# Mutating a minibinder against a Roadblock/LAMTOR2 domain

A site that mixes hydrophobic side chains with charges of both signs poses a chemical problem: a binder must cover the nonpolar surface while compensating any polar group it removes from water. The target here, a Roadblock/LAMTOR2 domain-containing protein from Methylocystaceae, presents such a site to an 80-residue minibinder. All structures and binding effects are computed, not measured.

Target sequence: MPTAGKREPAMSRLDEMNKILRKMQSDSPGVEASALISEDGLMIASALTPDLDETRVAGMTATLLNLGTRAAVELARGEVKEVIIRGENGYAVMIDAGRGIMLLALANETSKLGLIFFDMHEAIRSLKKVL

Starting binder: DVVLLISVKVDDKQYIFFLLSDGTIEAQVGDEVTLIKNVEELKNYEEEVRKTATDEESFGDFLNVVRVLEAFFEENEERQ

Backbone model:
């Protein structure tokens, strides 16, 4: 018998990040899709629908948040907090989660932005606990 | 705690590096997780990636990330 060597597979950081996305979507019925994306424009964790191209979504999110950052400075709005796209079918909300990570949520048109923000910030709080 | 996440794609593989507050780096590729404790282990990791990499441009991007990881280790040594 092995002596006292307890080895249990630990949930990886990436597994924890995926779990956070699933929980956010489960708790927030208006959120149809979500993702965690690196500042480098690469998908880290994905709860996107199959019709969305993860590579394009990751690149677009990074580009938009980076452009929003520059626009906020140029327009004297300060440090960017979030970038919001409101389209005819709903919202895309992108938030800098810190530590080189961005959070994206896609929400339907009937969603209330205040609730979307609240849920996204709760997810970011959870994320920081596992990072 | 993770202080910074850096990612890079080499060929079809995505490498995610979690830079940790204790001065080590956790590397993840798919389901594989590797702890990199110092520059020597980083060089070993780099060589393993070199053995499988086929696209020169994406491997070059990886090497740029390696330089950042090396700087991370150097900064932590100076703080000791």
């Amino acid at each position: 018998m092995p002596t006292a060597g307890k080895r249990e597979p630990a949930m990886s950081r990436l597994d924890e990040m995926n779990k956070i996305l699933r929980k956010m979507q489960s708790d927030s019925p208006g959120v149809e899709a979500s993702a965690l994306i690196s500042e480098d424009g690469l998908m880290i964790a994905s709860a996107l629908t199959p019709d969305l191209d993860e590579t394009r979504v990751a690149g677009m999110t990074a580009t938009l948040l980076n452009l929003g950052t520059r626009a906020a400075v140029e327009l004297a709005r300060g440090e960017v907090k979030e970038v919001i796209i409101r389209g005819e079918n709903g919202y895309a909300v992108m938030i800098d989660a810190g530590r080189g990570i961005m959070l994206l949520a896609l929400a339907n048109e009937t969603s209330k932005l205040g609730l979307i923000f609240f849920d996204m910030h709760e997810a970011i709080r959870s994320l920081k606990k596992v990072l | 705690d993770v202080v910074l996440l850096i990612s890079v794609k080499v060929d079809d593989k995505q490498y995610i590096f979690f830079l940790l507050s204790d001065g080590t780096i956790e590397a993840q590729v798919g389901d594989e997780v590797t702890l990199i404790k110092n520059v020597e282990e980083l060089k070993n990791y780099e060589e393993e990636v070199r053995k499988t990499a086929t696209d020169e441009e994406s491997f070059g991007d990886f090497l740029n990330v390696v330089r950042v990881l090396e700087a991370f280790f150097e900064e932590n040594e100076e703080r000791q």

Each trial mutates the incumbent, the best binder so far, and is compared with it.

## The binder's first two strands

Trial 1 combines Phe18→Asp and Leu20→Asp in strand 2. The variant is predicted to associate far less readily than the incumbent. Phe18 lies against target Arg13, Met17 and Leu131, while Leu20 only grazes Arg13. No reliable pose emerges for the variant, plausibly because carboxylates are costly to bury on a largely nonpolar patch.

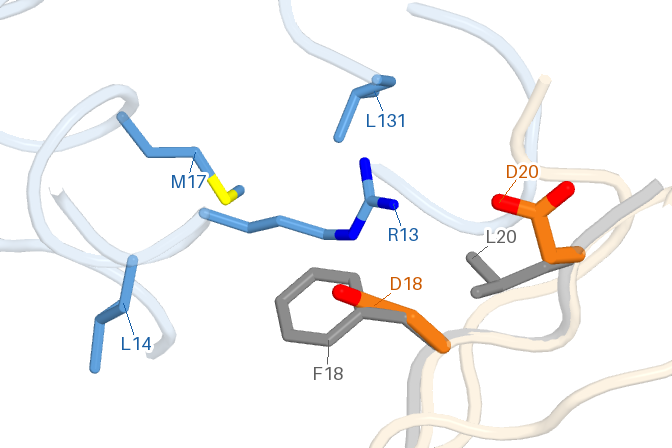
Phe18→Asp and Leu20→Asp overlaid on the incumbent's pose near target Arg13, Met17 and Leu131, with old side chains gray, new ones orange and target residues blue. Throughout, dashed lines are the polar contacts of just the one model drawn; the text goes by what most predictions agree on, which may be fewer bonds.

Trial 2 pairs Leu5→Glu with Phe18→Tyr. Relative to the incumbent, these make a far poorer predicted binder. Leu5, in strand 1, rests on target Ile44 and Ile101 and forms a backbone-to-backbone hydrogen bond with target Arg99. The variant's placement is uncertain; a charge between isoleucines is a likely liability, though the added hydroxyl may also contribute.

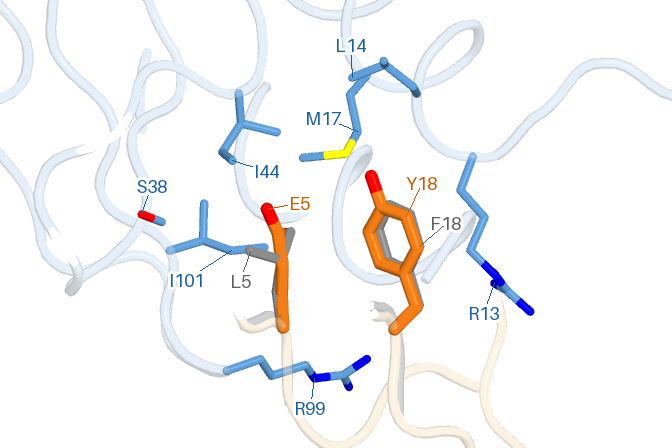
Leu5→Glu and Phe18→Tyr overlaid on the incumbent's pose near target Met17, Ile44 and Ile101.

Trial 3 tests Val3→Ile in strand 1. In predicted binding, it is neither a gain nor a loss. Both side chains merely brush target Arg99, so the extra carbon apparently finds little to cover. Binder Leu4 loses its contact with Arg99 at no evident cost, and Val3 stays.

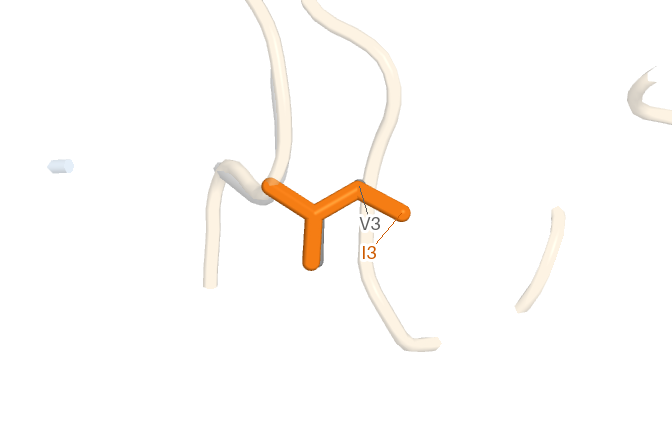
Val3→Ile, with no target residue close enough to draw.

Trial 4 combines Gln14→Glu and Phe18→Tyr. The variant is expected to associate far less readily than the incumbent. Gln14, in strand 2, contacts target Leu42 and hydrogen-bonds to the backbone of target Met43. Glutamate lacks the amide's hydrogen-bond donor, a possible reason that no dependable pose is found. Tyr18 appears here and in trial 2, but never alone, so its share is unresolved.

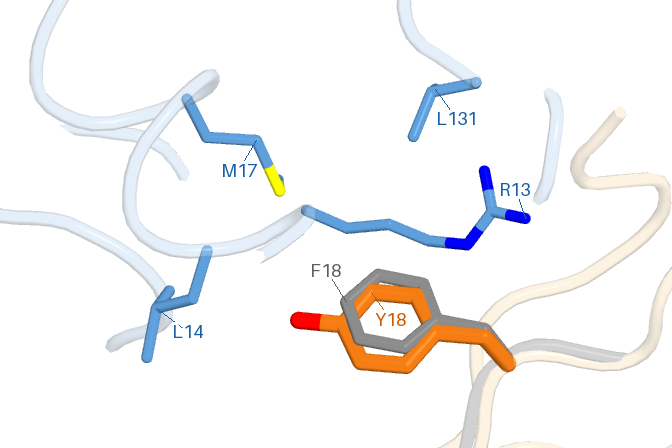
Phe18→Tyr overlaid on the incumbent's pose near target Arg13, Leu14, Met17 and Leu131.

## Strands 1 and 4 and the target's loops

Trial 5 tests Ser7→Ala in strand 1. Relative to the incumbent, it makes a better predicted binder. Ser7 hydrogen-bonds to target Ser38, bonds through its backbone to target Asp40 and touches target Leu42; Ala7 keeps only the Leu42 contact. The hydroxyl may cost more to strip of water than its hydrogen bond repays. Ala7 is carried forward.

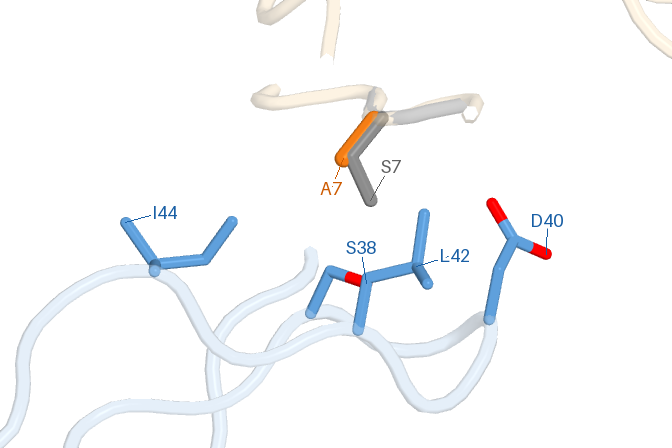
Ser7→Ala beside target Ser38, Asp40, Leu42 and Ile44.

Trial 6 pairs Leu4→Arg with Glu32→Trp. In predicted binding, the pair is an improvement over the incumbent. Arg4 preserves leucine's contact with target Arg99 and adds a salt bridge to target Glu39, while binder Ala7 regains the backbone bond to target Asp40. Position 32, in strand 4, has no persistent contact before or after. The salt bridge is an attractive explanation, but neither mutation is isolated, and both are kept.

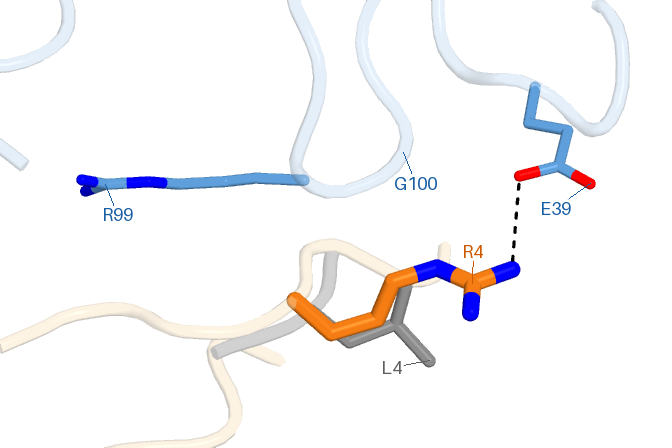
Leu4→Arg beside target Glu39, Arg99 and Gly100.

Trial 7 combines Val33→Ile in strand 4 with Asn44→Ala in helix 1. The variant is predicted to associate about as readily as the incumbent. Val33 skims target Gly5 through Glu8, whereas Ile33 forms a backbone-to-backbone hydrogen bond with target Lys6. Ala44 gains a faint contact with target Met1. Such contacts with the possibly mobile N-terminal segment seem worth little, and neither mutation is retained.

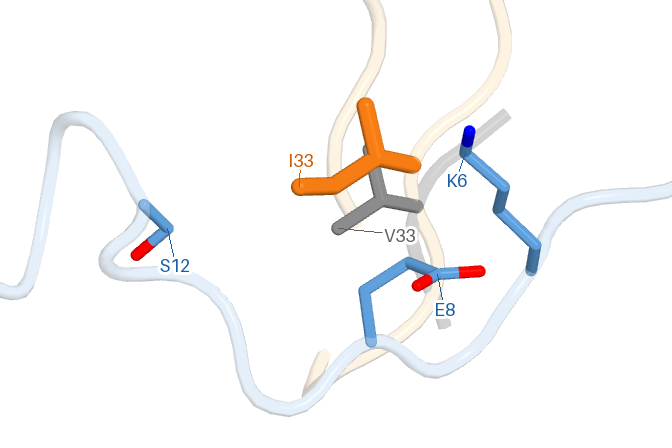
Val33→Ile beside target Lys6, Glu8 and Ser12.

Trial 8 pairs Arg4→Lys with Asn44→Ala. Relative to the incumbent, these make an equivalent predicted binder. Lys4 maintains the salt bridge to target Glu39 and leans on target Gly100 instead of Arg99, while binder position 44 makes no lasting contact. Either cation appears to serve, and the incumbent stands.

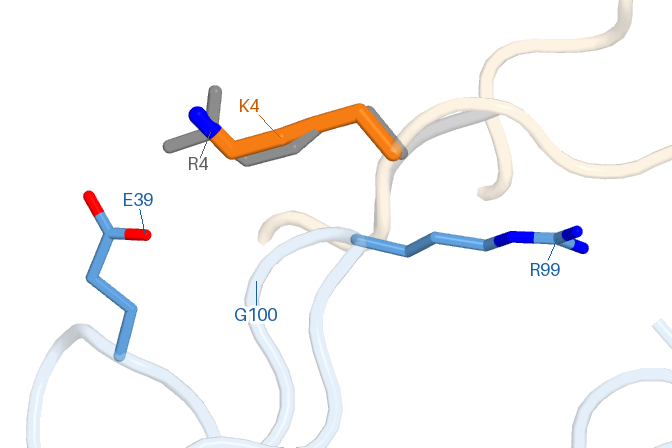
Arg4→Lys beside target Glu39, Arg99 and Gly100.

Trial 9 tests Ala7→Ser. In predicted binding, it is a step backward from the incumbent. Serine restores the hydrogen bond to target Ser38 and keeps the backbone bond to target Asp40, but loses contact with target Leu42. Together with trial 5, this suggests that a plain methyl group suits the position better than a hydroxyl, even a hydrogen-bonded one.

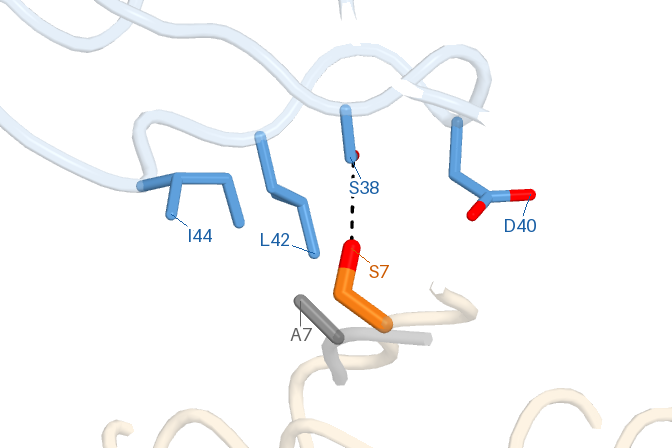
Ala7→Ser beside target Ser38, Asp40, Leu42 and Ile44.

## The sheet face and helix 1

Trial 10 combines Leu5→Glu with Glu48→Arg in helix 1. The variant is predicted to associate far less readily than the incumbent. It has no well-defined pose. Since Glu48 makes no stable target contact, the likelier cause is the carboxylate replacing leucine against target Ile44 and Ile101.

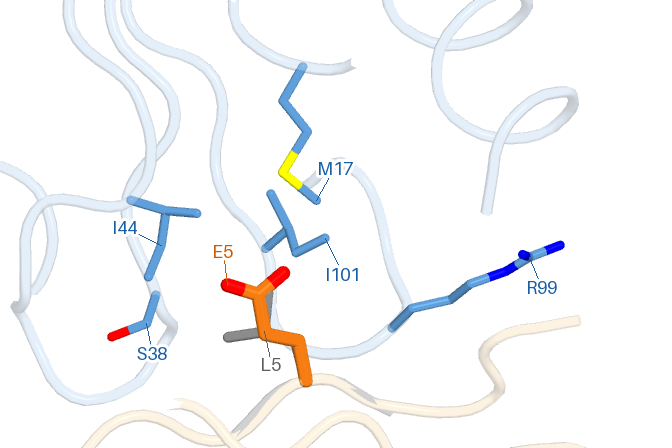
Leu5→Glu overlaid on the incumbent's pose near target Ile44, Arg99 and Ile101.

Trial 11 pairs Glu26→Lys in strand 3 with Glu48→Arg. Relative to the incumbent, these make a poorer predicted binder. Glu26 forms a salt bridge with target Arg13, whereas Lys26 puts a like charge beside it. Arg48 lightly meets target Thr3, Ala4 and Gly5, and binder Trp32 gains contact with target Lys6. Repulsion probably outweighs these additions, although the mutations are not separated.

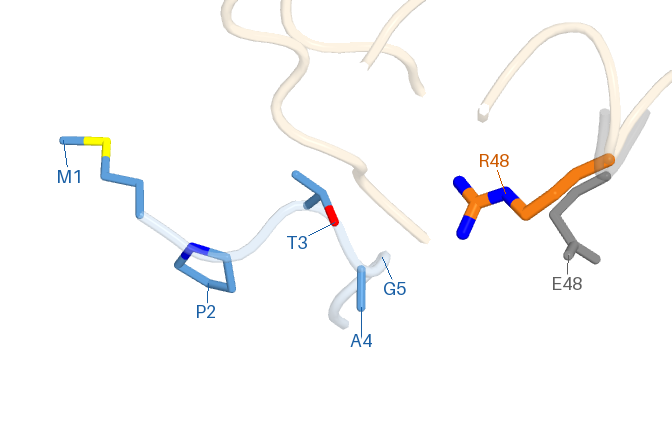
Glu48→Arg beside target Met1 through Gly5.

Trial 12 combines Leu5→Tyr and Ile16→Met. In predicted binding, this is a large step backward. Ile16, in strand 2, sits against target Leu14 and Ile44, so both mutations disturb the packing around that isoleucine. The variant cannot be placed reliably. Tyrosine may be too bulky, and flexible methionine may fit less snugly than a branched side chain.

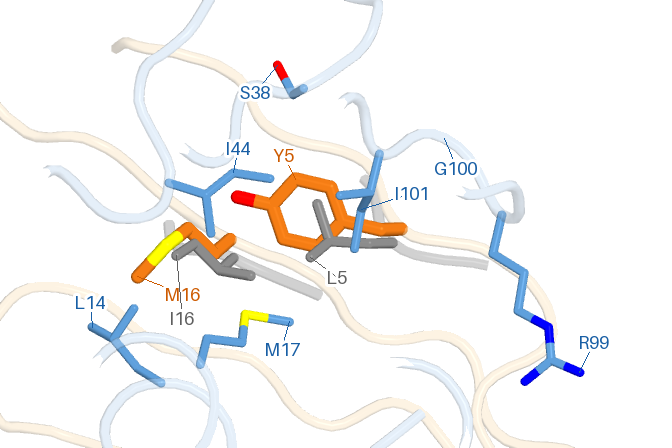
Leu5→Tyr and Ile16→Met near target Leu14, Ile44 and Ile101.

Trial 13 pairs Leu5→Phe with Asp31→Glu. The variant is expected to associate far less readily than the incumbent. Asp31, in a binder loop, forms a salt bridge with target Arg7, and glutamate conserves that charge. Again no trustworthy pose results. Phenylalanine is nonpolar, so shape as well as polarity may matter at binder position 5, though it is never mutated alone.

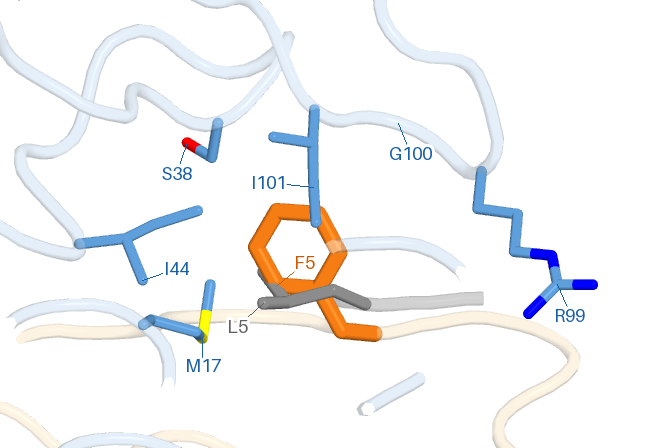
Leu5→Phe near target Met17, Ile44 and Ile101.

## The target's acidic loop and the interface rim

Trial 14 tests Arg4→Lys alone. Relative to the incumbent, it makes an equivalent predicted binder. The salt bridge to target Glu39 survives while the contact with target Arg99 disappears, implying that charge matters more than packing here. The incumbent keeps Arg4.

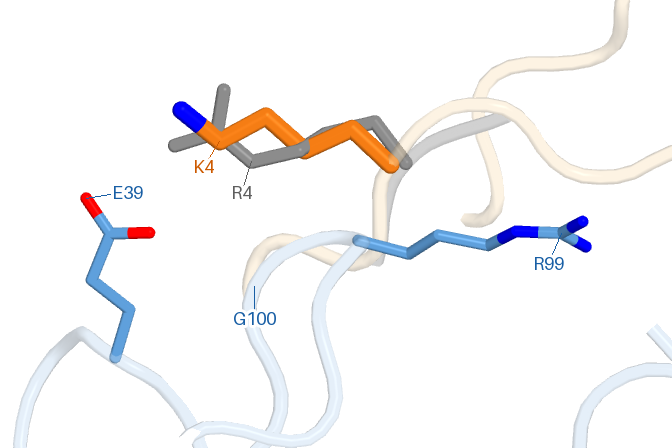
Arg4→Lys beside target Glu39, Arg99 and Gly100.

Trial 15 combines Ile6→Ala and Ala7→Glu in strand 1. In predicted binding, the pair is a large step backward. Ile6 has only marginal contact with target Asp40, while Ala7 bonds to Asp40 through its backbone and touches target Leu42. The variant lacks a credible pose. Glutamate could crowd this spot and repel Asp40, and shortening Ile6 could weaken the binder's fold.

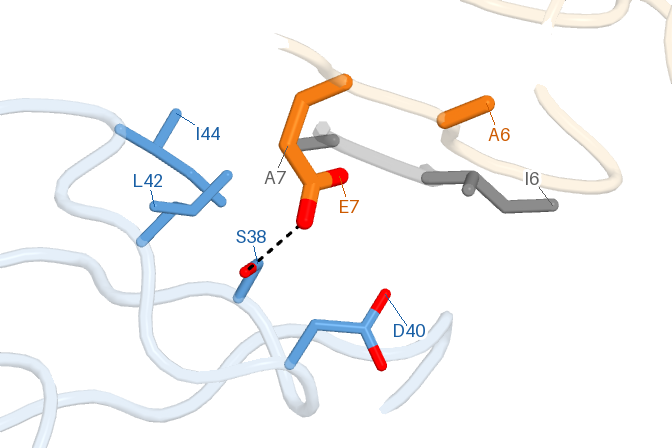
Ile6→Ala and Ala7→Glu near target Ser38, Asp40 and Leu42.

Trial 16 pairs Arg4→Lys with Val68→Arg in helix 2. The variant is predicted to associate more readily than the incumbent. Lys4 holds the bridge to target Glu39 and contacts target Gly100. Val68 has no sustained target contact, but Arg68 forms salt bridges with target Glu39 and Asp40. Because Arg4→Lys alone is neutral on the same incumbent, the gain most likely comes from Arg68. Both mutations are carried forward.

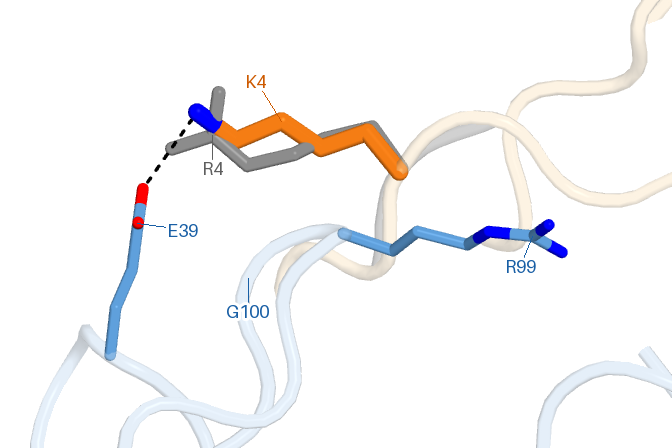
Arg4→Lys beside target Glu39, Arg99 and Gly100.

Trial 17 combines Asp31→Lys and Val33→Ile. Relative to the incumbent, these make an equivalent predicted binder. Both original residues only skirt the target's N-terminal segment; Lys31 now forms a salt bridge with target Glu8, and Ile33 rests on target Pro9. Binder Phe18 gains contact with target Leu14, but binder Trp32 and Thr34 lose theirs with target Arg7 and Gly5, respectively. The changes may cancel, and neither mutation is kept.

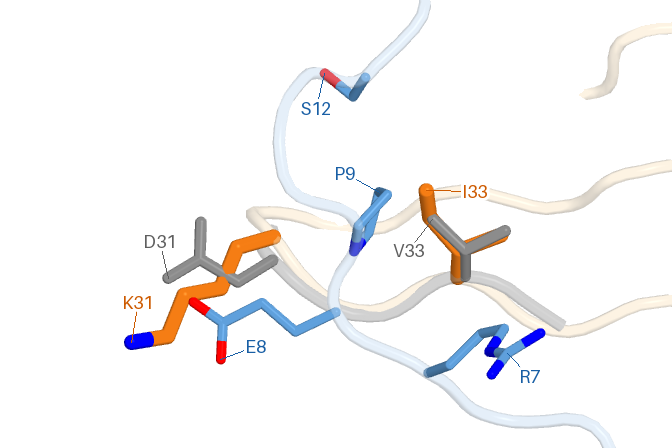
Asp31→Lys and Val33→Ile beside target Arg7, Glu8, Pro9 and Ser12.

Trial 18 pairs Gln14→Lys with Arg68→Pro. In predicted binding, this is a step backward from the incumbent. Lys14 preserves the hydrogen bond to the backbone of target Met43 and adds packing against that residue. Pro68 gives up the salt bridges to target Glu39 and Asp40 and may distort helix 2, making it the more probable cause.

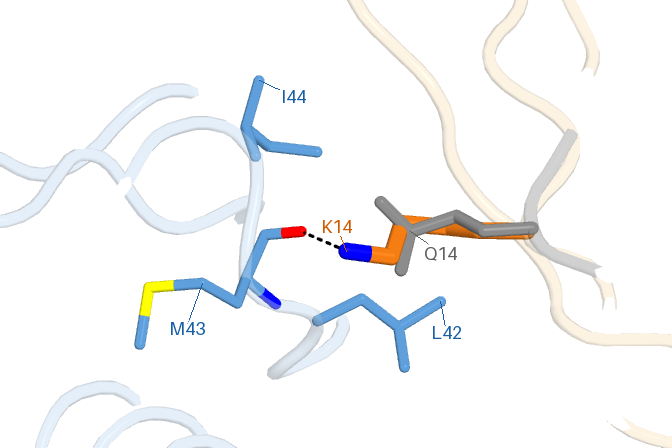
Gln14→Lys beside target Leu42, Met43 and Ile44.

## The complete interface

The best design is that of trial 16, which differs from the start by Leu4→Lys, Ser7→Ala, Glu32→Trp and Val68→Arg. It is predicted to bind far better than the starting design, with a confidently modelled interface.

Final binder: DVVKLIAVKVDDKQYIFFLLSDGTIEAQVGDWVTLIKNVEELKNYEEEVRKTATDEESFGDFLNVVRRLEAFFEENEERQ

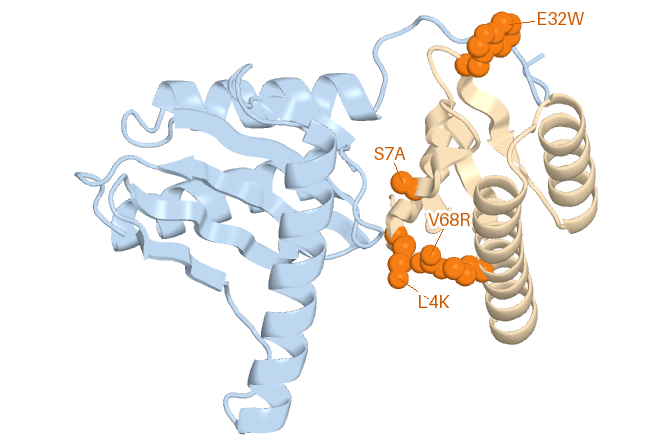
The final complex, with the target pale blue, the binder pale orange and side chains that differ from the start as orange spheres.

## What the target asks of a binder

The predictions favor a nonpolar center, with binder Leu5 against target Ile44 and Ile101, binder Ile16 against target Leu14 and Ile44, and binder Phe18 against target Arg13. Binder position 7 is best left small and nonpolar, as alanine beside target Leu42. Backbone hydrogen bonds from binder Val2 and Leu5 to target Arg99, and from Ala7 to target Asp40, secure the first strand and the loop before it.

Around this center, they favor complementary polar groups: lysine or arginine at binder position 4 for target Glu39, arginine at 68 for target Glu39 and Asp40, glutamate at 26 for target Arg13, and a hydrogen-bond donor at 14 for the backbone of target Met43. Extra contacts with the target's N-terminal segment bring no clear predicted benefit.

The predictions disfavor serine at binder position 7. On the evidence of paired mutations only, they also argue against acidic residues at 5, 7, 14 and 18, aromatic rings at 5, tyrosine at 18, a positive charge at 26 and proline at 68.